# Side-chain substitutions in a nanobody against a hydrogenase maturation protease

The target was a hydrogenase maturation protease from the Terrabacteria group, possibly one domain of it: MSARILVAGIGNDLLGDDGFGVTAIRRLAARGVPHDVRLHESGIAGIGLVQELLDGFEALVMLDAADRGAAPGTLHLLEVEVPDTATLSDERRRELMSDMHWTVPSLALILARALDALPPKVFILGCQPTEMGLGIGLSPAVDRAATEAVERVLALIATLSAGSGSGSLARREPVPAPAAASPSGVGR

The starting binder was a 124-residue nanobody: QVQLVESGGGLVQAGGSLKVSCAASGRSLSFSSMAWFRQAPGKEREFVSGIRYSGRTQYADSVKGRFTISRDNTKNTVSLQMDSLKPEDTAVYYCAATRGFFIDVTGEALYDYWGQGTQVTVSS

In silico complex, binder last:
Amino acid sequence: MSARILVAGIGNDLLGDDGFGVTAIRRLAARGVPHDVRLHESGIAGIGLVQELLDGFEALVMLDAADRGAAPGTLHLLEVEVPDTATLSDERRRELMSDMHWTVPSLALILARALDALPPKVFILGCQPTEMGLGIGLSPAVDRAATEAVERVLALIATLSAGSGSGSLARREPVPAPAAASPSGVGR
Amino acid sequence: QVQLVESGGGLVQAGGSLKVSCAASGRSLSFSSMAWFRQAPGKEREFVSGIRYSGRTQYADSVKGRFTISRDNTKNTVSLQMDSLKPEDTAVYYCAATRGFFIDVTGEALYDYWGQGTQVTVSS
Repeated sequence: MSARILVAGIGNDLLGDDGFGVTAIRRLAARGVPHDVRLHESGIAGIGLVQELLDGFEALVMLDAADRGAAPGTLHLLEVEVPDTATLSDERRRELMSDMHWTVPSLALILARALDALPPKVFILGCQPTEMGLGIGLSPAVDRAATEAVERVLALIATLSAGSGSGSLARREPVPAPAAASPSGVGR
Repeated sequence: QVQLVESGGGLVQAGGSLKVSCAASGRSLSFSSMAWFRQAPGKEREFVSGIRYSGRTQYADSVKGRFTISRDNTKNTVSLQMDSLKPEDTAVYYCAATRGFFIDVTGEALYDYWGQGTQVTVSS
């Protein structure tokens, strides 16, 4: 049975809060996920993520540190619309390339789309870092957010599986929620 | 670096029309989402309309069918055509932009750049 949803943890766990995505993936793996979900510890997003996407998925969920100017540990769930470079004029391709010093694995996503490997639904669950630097371990706010991120990913997975949701089981192992003591810090 | 400047505000009678425009300078925003927000006296700023880099649009329910957002990437501008104006539309209208490729452009927190606003007053 092939997986339908890829969940990827992005970042470097040797650089403080940049380890959020890798940490969250490891915690999600320890918790357990439905059989139609594949977990991928991407580290620095690059060719490895693109290679995973070549297997074909209906959705990609990326977990990464993302500076949105919020309080540290704030989680943002964002759906993205990746540009299709095949439909762009040469001038628009140059504009896109000159803007590429923004967040989270734009080059990998753009390449995956160019290879027809990008799922139709792409999400980033971003965590506001305190400050990235050398060192192992997450700041306290981001560490709590990594635990919250597990619950947010499981909820998103359930939503992606429910479709119309009209009665019959969207076949899924029940995921026991821990105590409801840690809602996400900031939602959409 | 990026500056957003709104224009076209003014006084108009109820039922009338007005077009506000926003010019961006500093950098091209052609791969940005852009939006209009408004703030009436004594109220919180609220989403009015947004347009993704792809050209797809969103509207607040209160303006749907009356307002039309458009963009011109070659002039680096976004415009809001406002028809069938009501006194409740009276507000300062703010242009905003973000560099992200987001599907839902309604969230105020998404926007990195903001203009100073232009006043729209609809008299009854």

Residues are numbered sequentially along each chain, not by an antibody scheme. All structures and binding effects here are model predictions, and experiments might show something different.

The site centred on the target's Leu78–Glu79 strand and the loop continuing from Val80 to Pro83, with Arg68 and a helix bearing Arg92, Glu95 and Leu96 also involved. In the starting complex, the binder's CDR3 ran alongside this stretch, with Phe101 and Ile103 making main-chain hydrogen bonds to target Glu81 and Glu79. From CDR2, Arg52, Ser54 and Arg56 converged on Glu81, while Tyr53 lay against Glu81 and Pro83. From CDR1, Phe31 rested on the helix and neighbouring loop residues.

Each design was made from the running best, initially the starting nanobody, and compared with it.

## 1. Tyr53→Phe/Asp112→Tyr

Tyr53→Phe in CDR2 and Asp112→Tyr in CDR3 were together predicted to be harmful. Tyr53 had leaned on target Glu81 and Pro83, whereas Asp112 had only grazed target Arg68. Phenylalanine kept the ring at 53 but lacked the hydroxyl, and tyrosine at 112 removed a negative charge near the arginine. Either could have mattered, but the variant could not be placed reliably on the target, so its contacts offered no explanation. The starting design was retained.

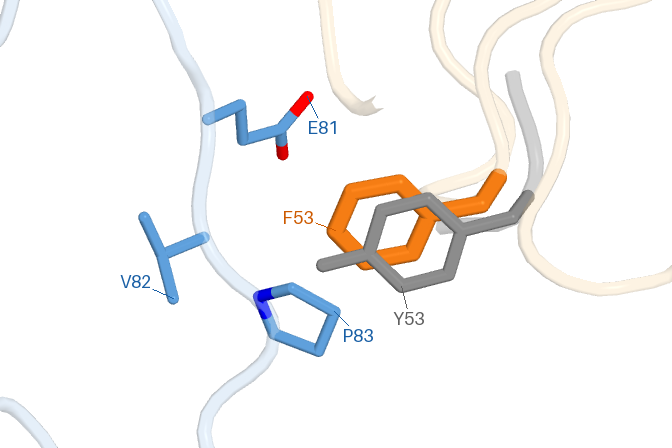
Tyr53→Phe beside target Glu81, Val82 and Pro83, with the old side chain in gray, the new one in orange and target residues in blue. The close-ups each come from a single predicted structure, whose polar contacts are dashed; the discussion ignores those that don't recur across predictions.

## 2. Ser28→Ile/Tyr53→Val

With Ser28→Ile in CDR1 and Tyr53→Val in CDR2, the nanobody was expected to be a much weaker binder. Ser28 had sat at the fringe of target Glu95 and Asp99, an acidic setting with little to offer isoleucine. Valine was probably too short to cover Glu81 and Pro83 as tyrosine had. No dependable binding geometry emerged, and the two effects could not be separated.

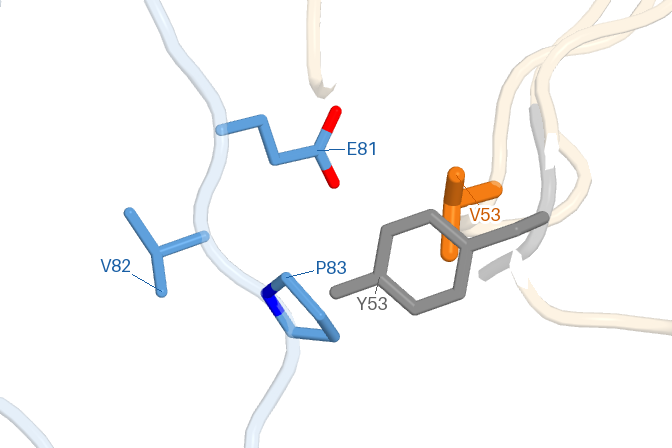
Tyr53→Val near target Glu81, Val82 and Pro83.

## 3. Tyr53→Ile

Tyr53→Ile alone was predicted to be severely damaging. The tyrosine's contacts with target Glu81 and Pro83 gave way to an uncertain placement of the whole binder. Because nothing else changed, the loss belonged to position 53. Aromatic rings often stack well against proline, and a branched aliphatic side chain was apparently a poor stand-in, despite being hydrophobic.

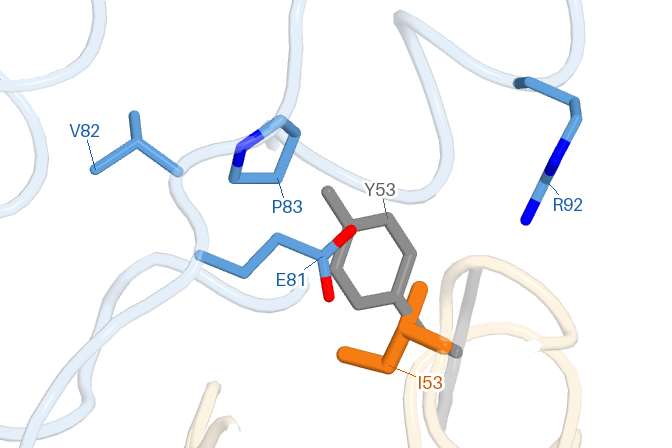
Tyr53→Ile, with the variant overlaid on the earlier pose, near target Glu81, Val82, Pro83 and Arg92.

## 4. Tyr53→Arg/Leu110→Glu

Combining Tyr53→Arg with Leu110→Glu in CDR3 was predicted to be very harmful. Leu110 had rested against target Leu78, with a backbone hydrogen bond to target Arg68. Glutamate might have suited the arginine, but it would also have put a charge against the leucine. Arginine at 53 would have joined binder Arg52 and Arg56 in an already positive cluster around Glu81. These remained conjectures, since the complex was too uncertain to interpret.

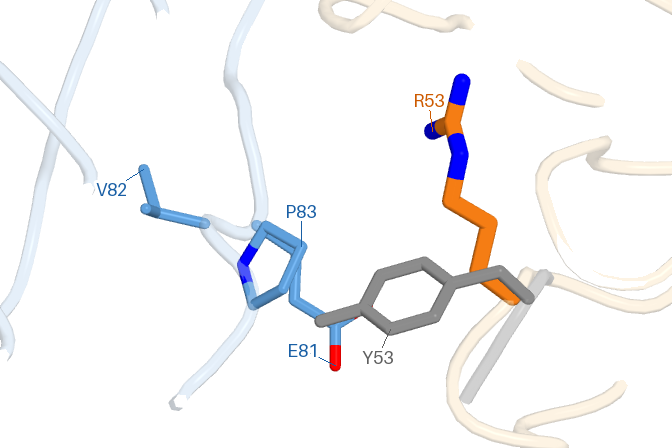
Tyr53→Arg, superimposed on the earlier pose, beside target Glu81, Val82 and Pro83.

## 5. Phe31→His/Gly107→Val

The design carrying Phe31→His in CDR1 and Gly107→Val in CDR3 was expected to be a weaker binder. Phe31 had nestled among target Pro83, Leu88, Arg92, Glu95 and Leu96, while Gly107 had made no persistent contact. The smaller, more polar histidine plausibly fitted that largely greasy patch less well. With no trustworthy model of the complex and no test of either substitution alone, the blame could not be assigned. The starting design remained the running best.

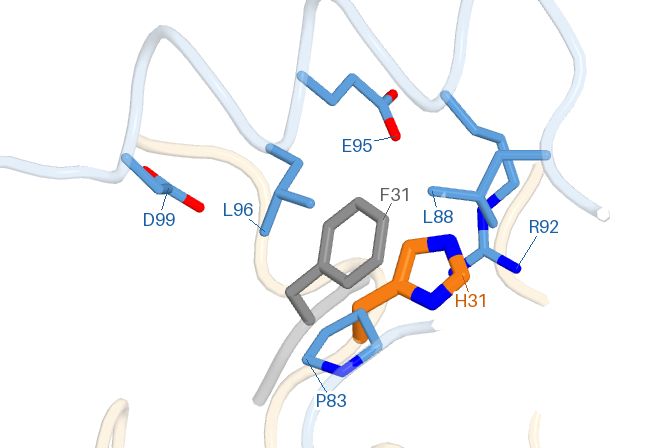
Phe31→His, overlaid on the earlier pose, among target Pro83, Leu88, Arg92, Glu95, Leu96 and Asp99.

## 6. Phe102→Tyr/Ile103→Lys

The adjacent CDR3 substitutions Phe102→Tyr and Ile103→Lys were predicted to be advantageous. Phe102 had lain against target Arg68, Leu78 and Val80. Tyrosine kept the Leu78 contact, exchanged Val80 for Val104, and hydrogen-bonded to target Arg68 and Thr103. At binder position 103, lysine preserved the main-chain bond to Glu79 and the contacts with Glu79 and Glu81, gave up Val80, and added a salt bridge to Glu79.

Elsewhere, binder Phe31 reached target Trp102, and binder Arg99 gained hydrogen bonds to the backbone of target Asp67 and Thr103. Both substitutions gave polar partners to polar groups on the target, which may explain the gain, although their separate shares were unknown. This design became the running best.

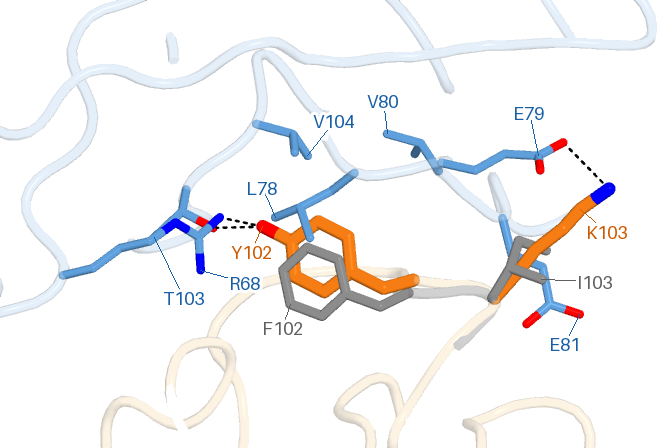
Phe102→Tyr/Ile103→Lys with target Arg68, Leu78, Glu79, Val80, Glu81, Thr103 and Val104.

## 7. Arg52→His

Arg52→His in CDR2 was predicted to be helpful. Arginine had formed a salt bridge with target Glu81, whereas histidine made only a glancing contact. Its neighbours rearranged: binder Arg56 formed a salt bridge with Glu81, as it had at the start, Tyr53 hydrogen-bonded to the Glu81 backbone, and Phe101 reached target Val82. Binder Ser54 lost its bond to Glu81, and Arg99 lost its recently gained backbone partners.

Perhaps a single arginine served this glutamate well enough, and the smaller residue let the surrounding side chains settle. The mixed gains and losses did not establish that. His52 was carried forward in the new running best.

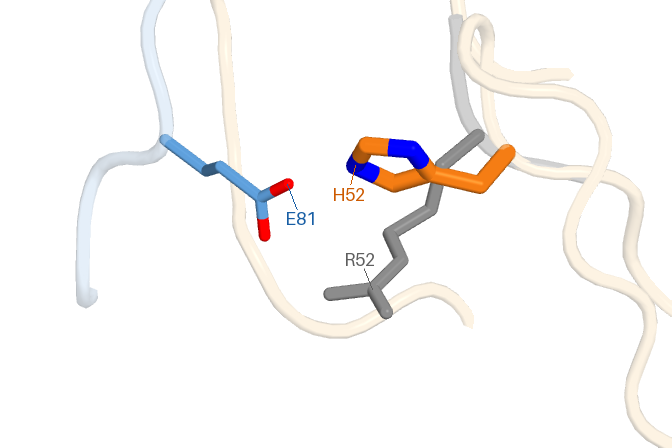
Arg52→His beside target Glu81.

## 8. Leu110→Ile

Leu110→Ile in CDR3 was predicted to be harmless, with no clear advantage. In the running best, Leu110 only brushed target Arg68 and Leu78. Isoleucine sat more firmly against Leu78, but this exchange between similar hydrophobic side chains evidently changed little. The substitution was not kept.

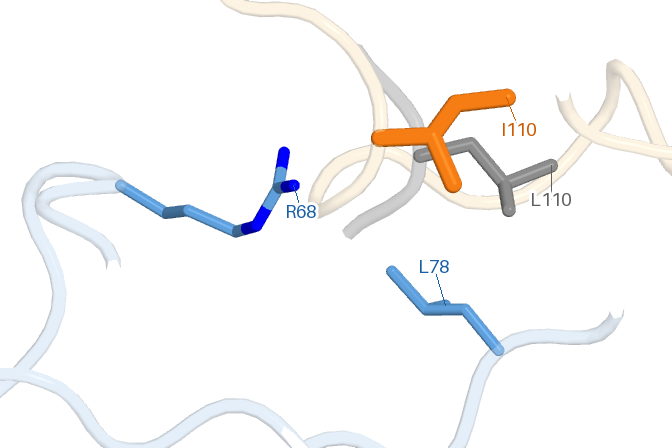
Leu110→Ile near target Arg68 and Leu78.

## 9. Tyr53→Asn

Tyr53→Asn was expected to give a far weaker binder. Tyrosine had hydrogen-bonded to the backbone of target Glu81 while covering Pro83, and asparagine scarcely reached either. Binder Phe101 also lost contact with target Leu96. Asparagine can form hydrogen bonds, but it seemed to lack the length and surface needed here.

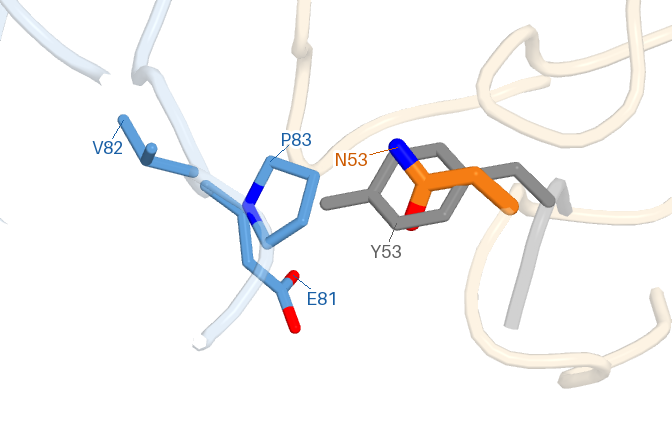
Tyr53→Asn with target Glu81, Val82 and Pro83.

## 10. Tyr53→Arg

On its own, Tyr53→Arg was predicted to be damaging, though less so than asparagine. Arginine reproduced both the hydrogen bond to the target's Glu81 backbone and the contact with Pro83, but binder Phe31 lost its own contact with that proline. The contacts therefore explained the result only partly. A long side chain with a flat end could imitate tyrosine, but its flexibility or charge may have carried a cost. Tyr53 stayed.

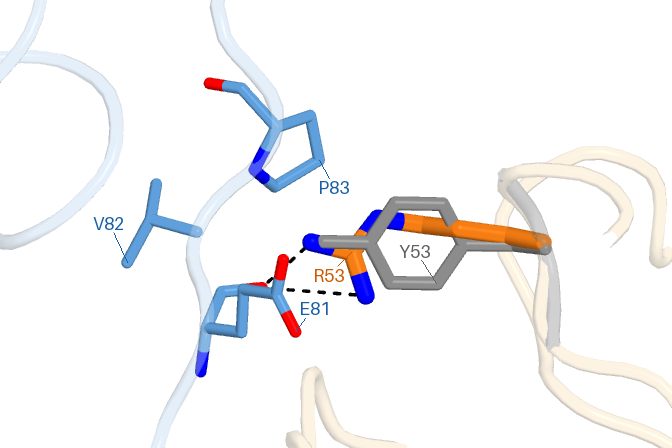
Tyr53→Arg alongside target Glu81, Val82 and Pro83.

## 11. Gly107→Ile/Leu110→Ile

The CDR3 pair Gly107→Ile/Leu110→Ile was predicted to be helpful. Gly107 had no lasting contact and Leu110 only marginal ones, but both isoleucines settled against target Leu78. Binder Ala109 gained contact with target Arg68, while binder Asp112 lost a salt bridge to it.

Since Leu110→Ile alone had been neutral in the same background, the gain probably came from Ile107, either by itself or in concert with Ile110. Better burial of Leu78 was the likely reason. Valine at 107 had appeared in a weaker design, but only alongside Phe31→His. Both isoleucines entered the running best.

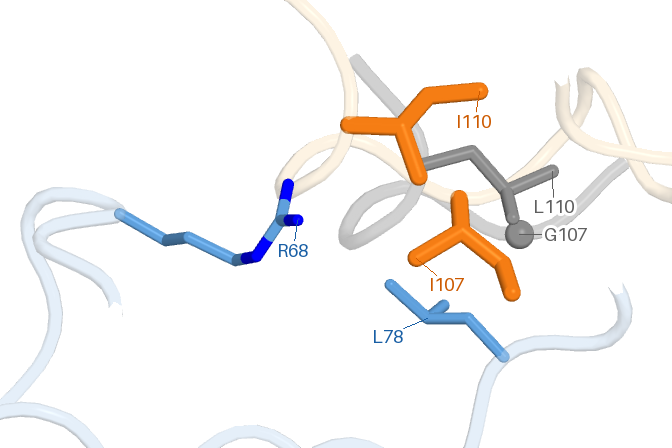
Gly107→Ile/Leu110→Ile around target Leu78 and Arg68.

## 12. Tyr53→Asn/Lys103→Tyr

Tyr53→Asn in CDR2 with Lys103→Tyr in CDR3 was predicted to be very harmful. Asparagine again fell short of proper contact with target Glu81 and Pro83. Tyrosine at 103 kept the main-chain bond to Glu79 and lay against target Glu79, Glu81 and Arg172, but could not replace the salt bridge. Binder Ser30 also lost its hydrogen bond to target Glu95. Asn53 had already been costly alone, so the effect of Tyr103 remained unclear.

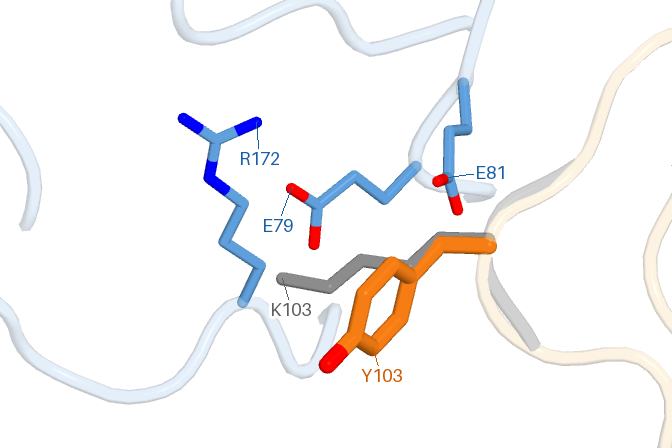
Lys103→Tyr, with the old binder overlaid on the new pose, near target Glu79, Glu81 and Arg172.

## 13. Tyr53→Lys/Phe101→Ile

A much weaker binder was expected from Tyr53→Lys in CDR2 combined with Phe101→Ile in CDR3. Besides its main-chain bond to Glu81, Phe101 had fitted among target Val82, Pro83, Leu96, Trp102, Ser106 and Ile110. Isoleucine would probably have underfilled this mostly hydrophobic pocket, and lysine removed the other aromatic ring at 53, next to Pro83. The variant had no well-defined placement, and neither substitution could be singled out.

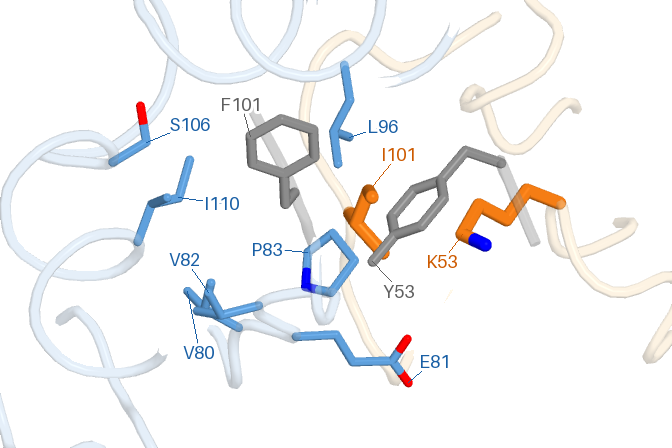
Tyr53→Lys/Phe101→Ile with target Glu81, Val82, Pro83, Leu96, Ser106 and Ile110.

## 14. Tyr53→Leu/Lys103→Ser

Tyr53→Leu/Lys103→Ser was predicted to be strongly damaging. Leucine still touched target Pro83 but could not hydrogen-bond to the Glu81 backbone. Serine retained the main-chain bond and contact with target Glu79, without the salt bridge. Binder His52 gained a hydrogen bond to Glu81, but binder Arg99 and Phe101 came away from target Thr103 and Leu96, respectively. Each substitution removed a polar interaction, and both may have contributed.

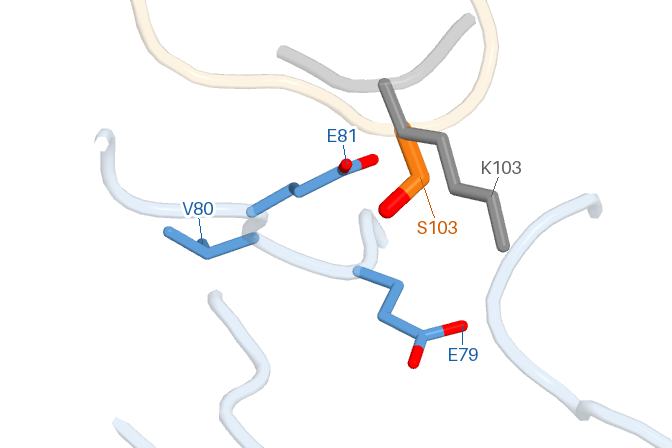
Lys103→Ser beside target Glu79, Val80 and Glu81.

## 15. Lys103→Glu

Reversing a CDR3 charge with Lys103→Glu was predicted to be highly harmful. The main-chain bond and contact with target Glu79 survived, but the salt bridge disappeared, the new carboxylate lay close to target Glu81, and the binder shifted. Repulsion from this acidic stretch, added to the lost attraction, was the natural explanation. Lys103 was retained.

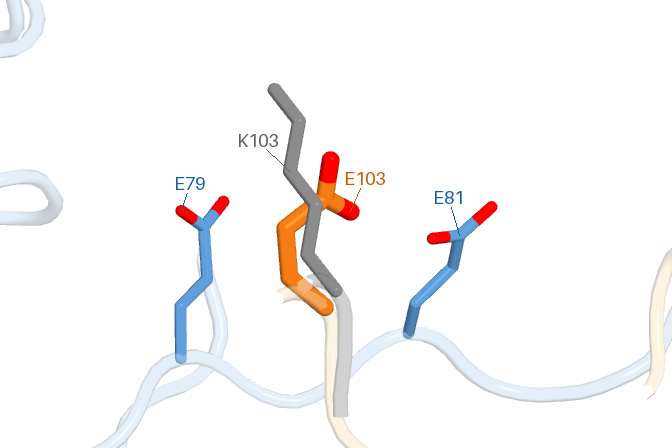
Lys103→Glu, with the old binder superimposed on the new pose, near target Glu79 and Glu81.

## The best design and what the target favored

The best overall was design 11, which carried Arg52→His/Phe102→Tyr/Ile103→Lys/Gly107→Ile/Leu110→Ile. It had a confidently modelled interface and was expected to be a much stronger binder than the starting nanobody.

Its sequence was: QVQLVESGGGLVQAGGSLKVSCAASGRSLSFSSMAWFRQAPGKEREFVSGIHYSGRTQYADSVKGRFTISRDNTKNTVSLQMDSLKPEDTAVYYCAATRGFYKDVTIEAIYDYWGQGTQVTVSS

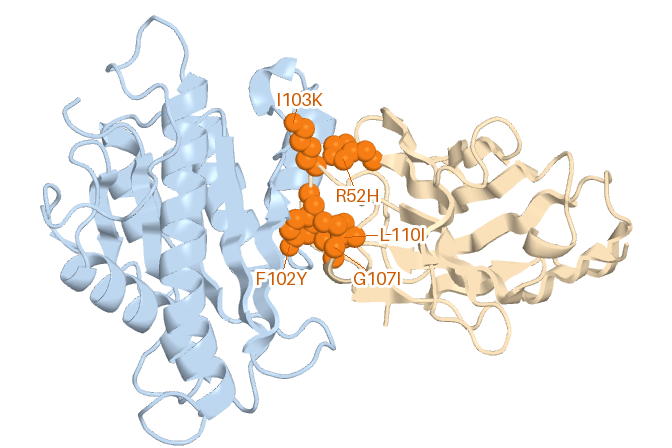
The whole final complex, with the target in pale blue, the binder in pale orange and side chains that differ from the start as orange spheres.

The predictions favored a CDR3 paired by main-chain hydrogen bonds with target Glu79 and Glu81, and aromatic side chains gathered around target Pro83. Tyrosine at binder position 53 had the firmest support, since every design that replaced it fared worse, including the single substitutions to isoleucine, asparagine and arginine. Binder Phe31 and Phe101 covered the hydrophobic surface around target Pro83 and Leu96 and looked worth preserving, although each was only replaced in combination.

Around target Leu78, the predictions favored hydrophobic cover from binder Ile107, with isoleucine alongside at 110, and a tyrosine at 102 that could also hydrogen-bond to target Arg68. The acidic stretch suited binder Lys103 opposite Glu79 and Arg56 opposite Glu81, while histidine was preferred to a further arginine at 52. The clearest things to avoid were a negative charge at binder position 103 and any loss of the tyrosine at 53.